# A nanobody against a glutaredoxin domain-containing protein

Target, glutaredoxin domain-containing protein: MSAREVKVYSTPTCPWCRKVKQFFEDNGIEYKDFNVAEDSAAREEMINKCKQLAVPTICIDGEVIVGFNEAQLKEKLGL

Starting nanobody, numbered sequentially along the chain: QVQLQESGGGLVQAGGSLRLSCAASGSSIRNYIIDWDRQAPGKQRELVATISSRGRTDYADSVKGRFTISRDNAKNTVYLQMNSLKPEDTAVYYCNAWIFDENYRLEGYWGQGTQVTVSS

Predicted structure:
Amino acid sequence: MSAREVKVYSTPTCPWCRKVKQFFEDNGIEYKDFNVAEDSAAREEMINKCKQLAVPTICIDGEVIVGFNEAQLKEKLGL
Amino acid sequence: QVQLQESGGGLVQAGGSLRLSCAASGSSIRNYIIDWDRQAPGKQRELVATISSRGRTDYADSVKGRFTISRDNAKNTVYLQMNSLKPEDTAVYYCNAWIFDENYRLEGYWGQGTQVTVSS
């Protein structure tokens, strides 16, 4: 099985951010969480590299998914 | 929804100090992330300092230890204290405000800039 790099750009107060993290945890998916309200480097990365202003933004092996799109996430992760 | 007005720029000798102010109106800055950026002639705009709504600060390596960002929510104002100024700090300094809206989308607001010139 190949490891996937899963990054989540989030804020603590965002309900959809909590839902996507819970989804990953429920399905045994390892992910790295970036708090873009407090982490300026992560915020710059979301804006400038991922070209996104909305949280949650999820990056899976370089592909950007905006928002909690459960169907798209399941497809990407083979769930 | 927030308007930003920078002030405090000017001409200063190397080794000197300036304090920039970013006065906000139209909305309280309490929930905003505030950045100071700068742009020197012929260079790209770069982030200098940032302060979160909770007061967490971060700085570009080039200014760390010399510049201090602070906020005074009662005065609706953010400051950039610039010490030990160098000619390389010469630039237009911009105040920017960021907030996540009700759809968790980051909205940005910019000031007009204030010129800082550091002579040797």

Every structure and effect on binding described here was computed, not measured.

## CDR3 and the target's Ile47 and Leu53

With L106R in place, the binder's predicted hold on the target loosened greatly. Leu106, in CDR3, had rested against the target's Arg43, Ile47 and Leu53, with a backbone hydrogen bond to Leu53. The variant had no reliable pose, probably because arginine brought a positive charge to a greasy patch beside a target arginine.

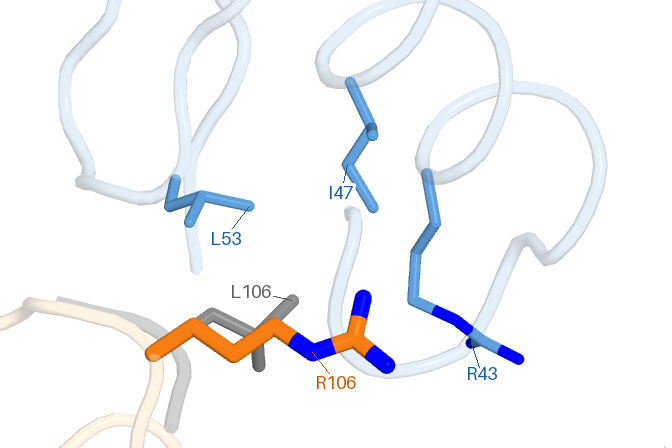
L106R beside the target's Arg43, Ile47 and Leu53, with the old side chain gray, the new one orange and target residues blue. These views use one predicted model apiece and draw its polar contacts as dashes; the description keeps to bonds found in a majority of the models.

## CDR2 and the target's Ser40

What D58S did to predicted binding, relative to the starting design, was reduce it. Asp58, in CDR2, had hydrogen-bonded to the target's Ser40, and the variant could not be placed with confidence. Serine can also hydrogen-bond, but may lack the reach or charge needed here.

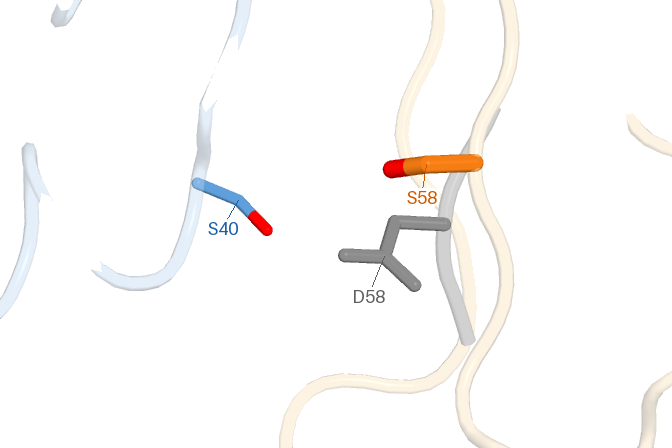
D58S with the target's Ser40.

## CDR1 and the target's Ala37 and Arg43

Of the starting design and the I33V variant, the better predicted binder was the starting design, by far. Ile33, in CDR1, had nestled against the target's Ala37 and Arg43. Valine is only one carbon smaller, yet no dependable complex emerged, suggesting a need for a close nonpolar fit.

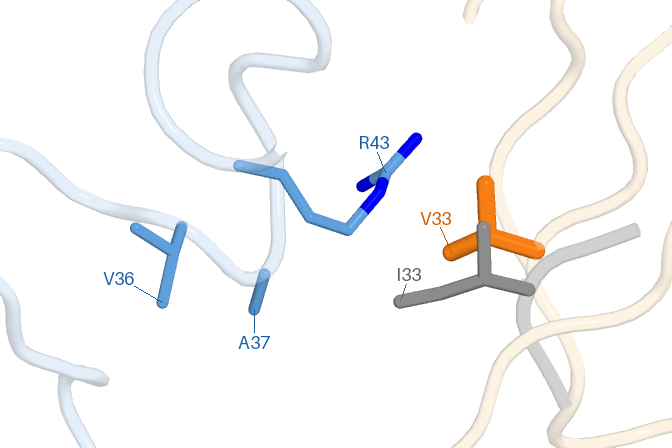
I33V near the target's Val36, Ala37 and Arg43.

Once I33D was present, the modelled grip weakened sharply. Aspartate might in principle pair with the target's Arg43, but the pose became uncertain. Isoleucine's nonpolar contact with that residue and Ala37 apparently mattered more than a complementary charge.

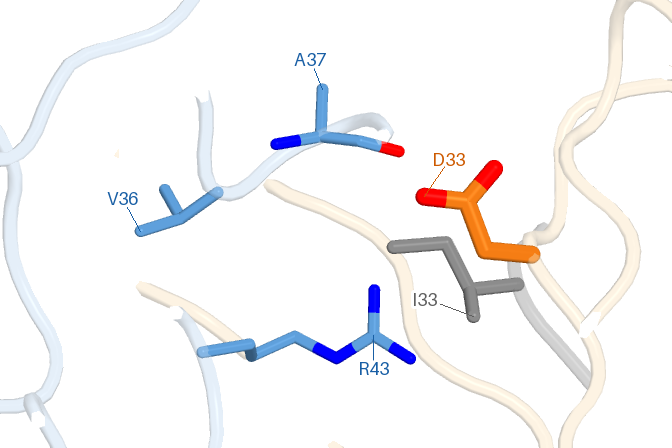
I33D alongside the target's Val36, Ala37 and Arg43.

## The CDR3 ring and the CDR2 contacts

The effect of F100Y on predicted binding was a large drop. The ring of Phe100, in CDR3, had lain against the target's Thr11, Val36, Ala37 and Val55. Tyrosine adds only a hydroxyl, but gave no trustworthy pose, perhaps because this largely nonpolar site offered that group neither room nor a partner.

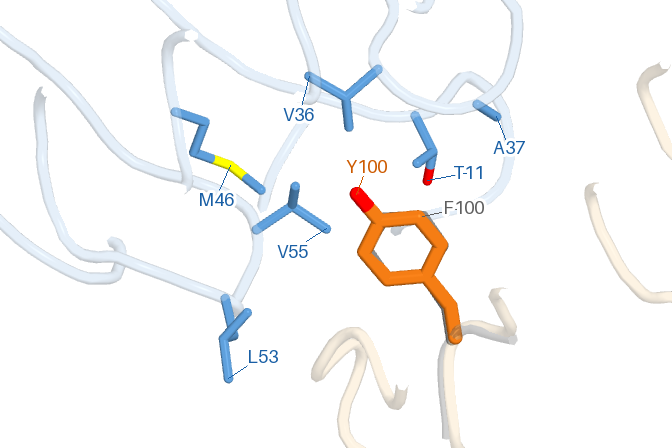
F100Y among the target's Thr11, Val36, Ala37, Met46, Leu53 and Val55.

Between the starting design and the S52G variant, the predictions favored the starting design. Ser52, in CDR2, had hydrogen-bonded to the target's Glu38. Glycine removes the hydroxyl and makes the backbone more flexible, and either could explain why the variant's placement was uncertain.

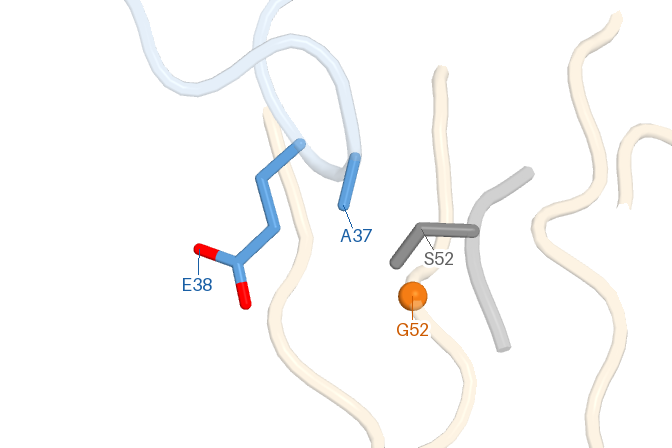
S52G next to the target's Ala37 and Glu38.

With R54S present, the predicted hold tightened. Arg54, in CDR2, had only grazed the target's Glu38 despite their opposite charges, whereas Ser54 hydrogen-bonded to it. A short, well-placed donor seemed more useful than a long, flexible cation. This variant became the best design so far.

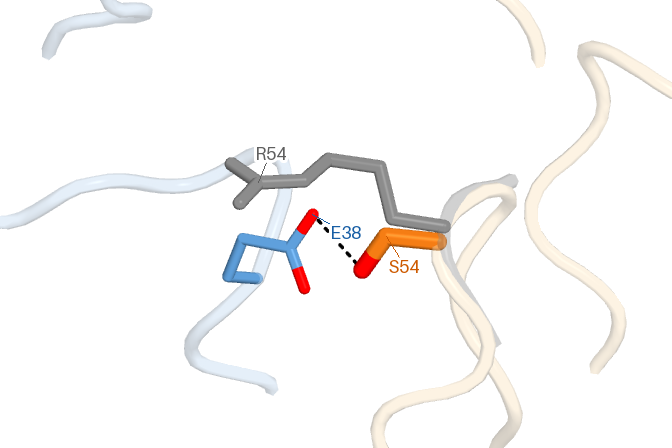
R54S with the target's Glu38.

Relative to that design, F100S greatly reduced computed binding. Serine is too small to replace Phe100's packing against the target's Thr11, Val36, Ala37 and Val55. No credible pose was found, consistent with the loss of a nonpolar anchor.

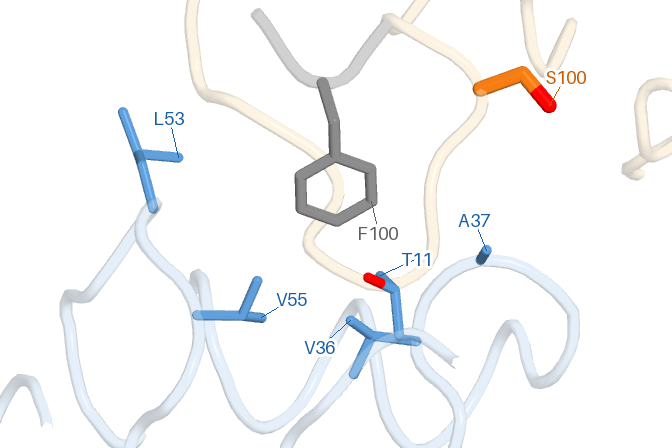
F100S laid onto the earlier design's pose, with the target's Thr11, Val36, Ala37, Leu53 and Val55.

Of the best design so far and the S53A variant, the better predicted binder was the variant. Neither serine nor alanine at this CDR2 position touched the target consistently, so the contacts did not explain the gain. S53A was carried forward with R54S.

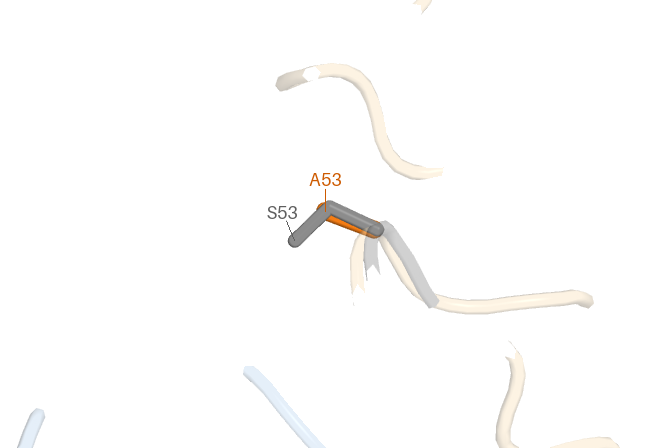
S53A, with no target residue close enough to be drawn.

When D58Y was added, the expected hold loosened severely. A bulky, neutral ring replaced the aspartate that had hydrogen-bonded to the target's Ser40, and the complex could not be modelled reliably. As with serine, a hydroxyl appeared to be a poor substitute for the carboxylate.

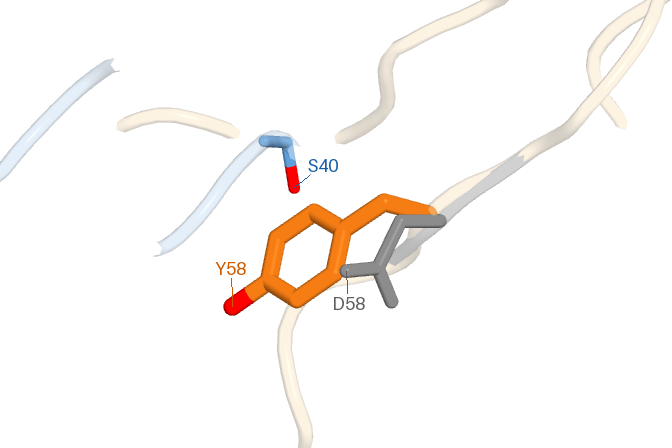
D58Y laid onto the earlier design's pose, with the target's Ser40.

What S52T did to predicted binding was essentially nothing. Like serine, threonine both hydrogen-bonded to the target's Glu38 and pressed against it. Taken with the glycine result, this suggested that the hydroxyl mattered and an extra methyl was tolerated. The binder kept Ser52.

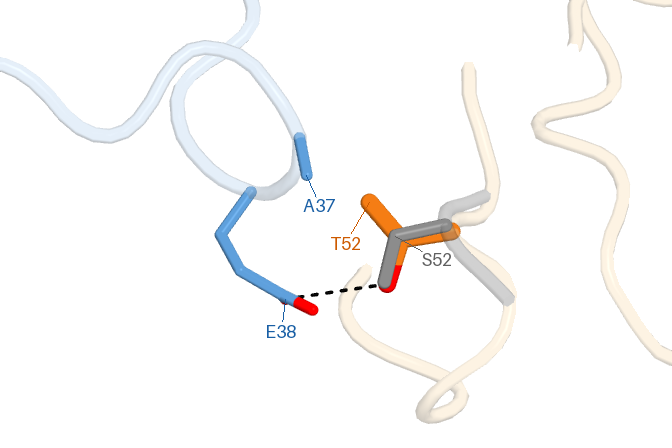
S52T beside the target's Ala37 and Glu38.

## The far end of CDR3

Between the best design so far and the G108R variant, the variant was predicted to bind better. Neither glycine nor arginine made a lasting target contact. Elsewhere, the binder's Trp98 gained packing against the target's Ile47, while Phe100 lost touch with the target's Val36. The benefit may therefore have been indirect, through a shift of CDR3. G108R was carried forward with S53A+R54S.

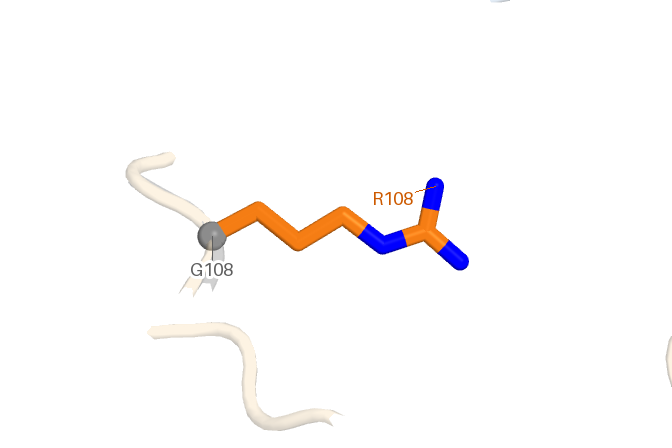
G108R, with no target residue near enough to show.

## CDR2 and the target's Glu38

With S54G introduced, the predicted grip slackened. The binder's Ser54 had hydrogen-bonded to the target's Glu38, which glycine hardly reached. This supported the inference that serine's earlier advantage came from its hydroxyl, rather than simply from removing arginine's bulk.

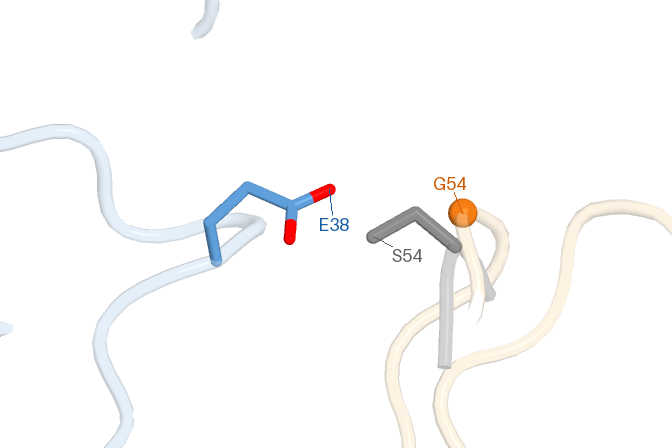
S54G with the target's Glu38.

R56A did little to computed binding, relative to the best design so far. Arg56, in CDR2, had leaned on the target's Glu38 and hydrogen-bonded to its backbone, while alanine only brushed it. Those contacts seemed dispensable, a reminder that a visible bond need not contribute much. Arg56 was retained.

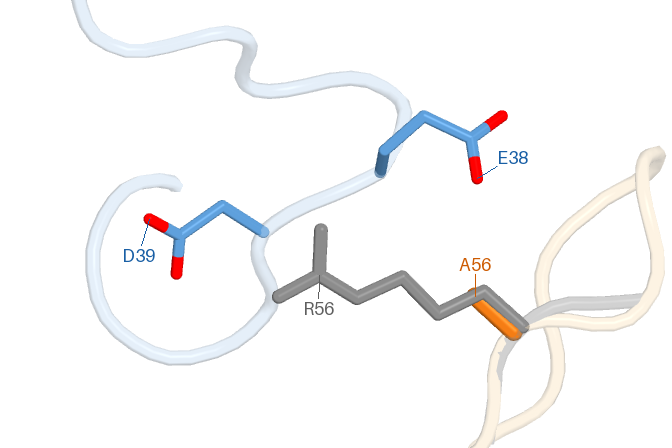
R56A near the target's Glu38 and Asp39.

## Across the three CDRs

Of the best design so far and the F100L variant, the former was much the better predicted binder. Leucine kept Phe100's contacts with the target's Thr11 and Val55 but lost Ala37. The binder's Trp98 picked up the target's Arg43, but CDR2 lost Arg56's packing on Glu38 and the hydrogen bonds from Thr50 to Arg43 and Asp58 to Ser40. Being nonpolar was apparently not enough, and the flat ring may help seat the whole binder.

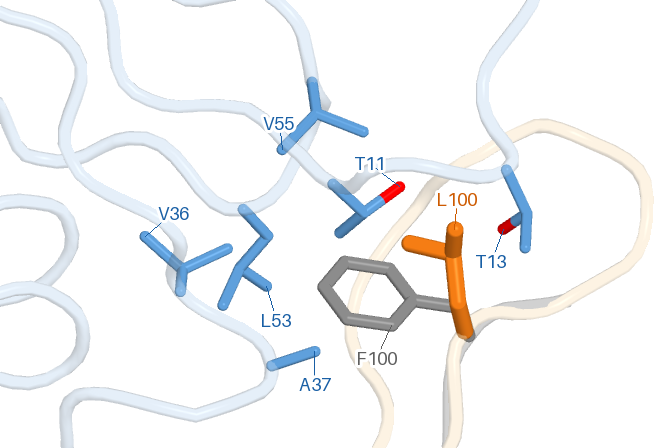
F100L among the target's Thr11, Thr13, Val36, Ala37, Leu53 and Val55.

With D58K present, the modelled hold weakened greatly. Lysine lost aspartate's hydrogen bond to the target's Ser40 and merely skimmed the target's Asp39, while the binder's Thr50 lost its bond to Arg43. The binder's Trp98 and Phe100 gained packing on the target's Arg43 and Val36, respectively, and Arg108 formed a salt bridge with the target's Glu44. These additions evidently did not make up for the disturbance to CDR2.

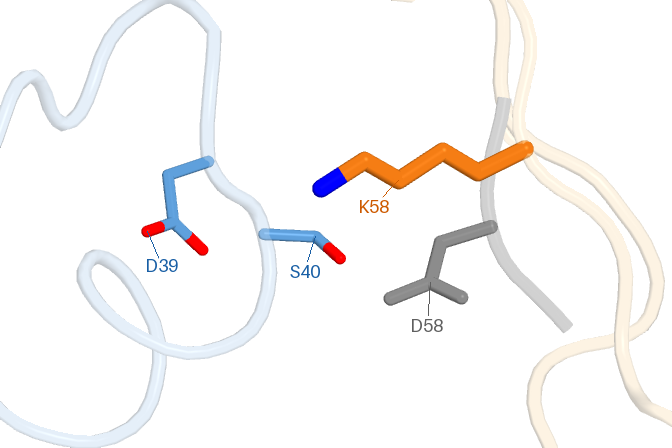
D58K beside the target's Asp39 and Ser40.

What L106A did to predicted binding was cut it drastically. Alanine could in principle keep the backbone hydrogen bond to the target's Leu53, but lacks the bulk leucine had laid across the target's Arg43, Ile47 and Leu53. The pose was unreliable, as with arginine, suggesting that both size and nonpolar character mattered.

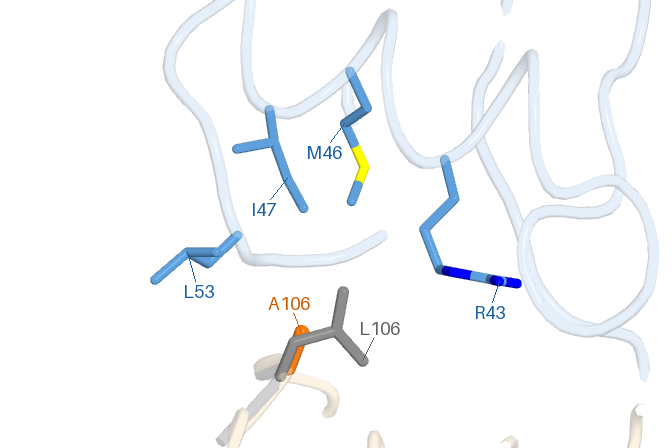
L106A with the target's Arg43, Met46, Ile47 and Leu53.

Between the best design so far and the I33E variant, the predictions strongly favored the former. Glutamate reaches farther than aspartate, but likewise gave no convincing complex. All three replacements pointed to a need for isoleucine's snug packing against the target's Ala37 and Arg43.

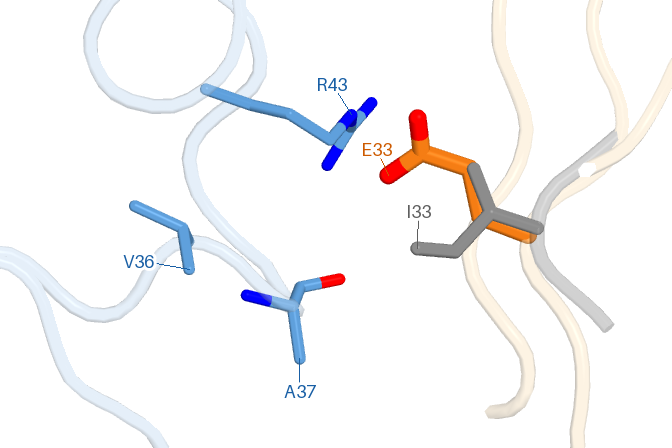
I33E laid onto the earlier design's pose, with the target's Val36, Ala37 and Arg43.

## The whole interface

The best design overall carried S53A+R54S+G108R. It had a confidently modelled interface and was predicted to bind far better than the starting nanobody.

Final nanobody: QVQLQESGGGLVQAGGSLRLSCAASGSSIRNYIIDWDRQAPGKQRELVATISASGRTDYADSVKGRFTISRDNAKNTVYLQMNSLKPEDTAVYYCNAWIFDENYRLERYWGQGTQVTVSS

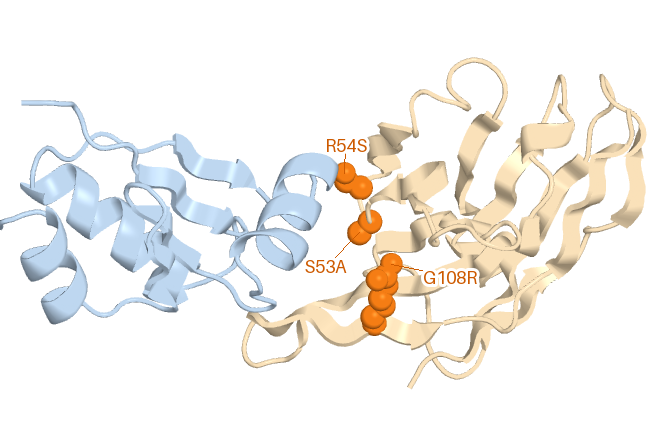
The final complex, with the target pale blue, the binder pale orange and side chains that differ from the start as orange spheres.

The predictions favored three closely fitted nonpolar residues on the binder: Ile33 against the target's Ala37 and Arg43, Phe100 against its Thr11, Ala37 and Val55, and Leu106 against its Arg43, Ile47 and Leu53. In CDR2, they favored small hydroxyl side chains facing the target's Glu38 (serine or threonine at 52, serine at 54) and Asp58 facing its Ser40. The binder's Ala53 and Arg108 were also preferred, without steady contacts of their own, while Arg56 appeared optional.

The binder's Thr50, Trp98, Tyr104 and Arg105 also touched the target, with Tyr104 resting on its Cys14 and Pro15 and making a backbone hydrogen bond to its Val55. None of these was mutated, so their importance remained untested, as did the possible repulsion between the binder's Asp35 and the target's Glu44.

The predictions argued against shrinking the three nonpolar anchors or giving them polar or charged groups, even when the change looked conservative. They also disfavored glycine at binder positions 52 and 54, and every replacement tried for Asp58.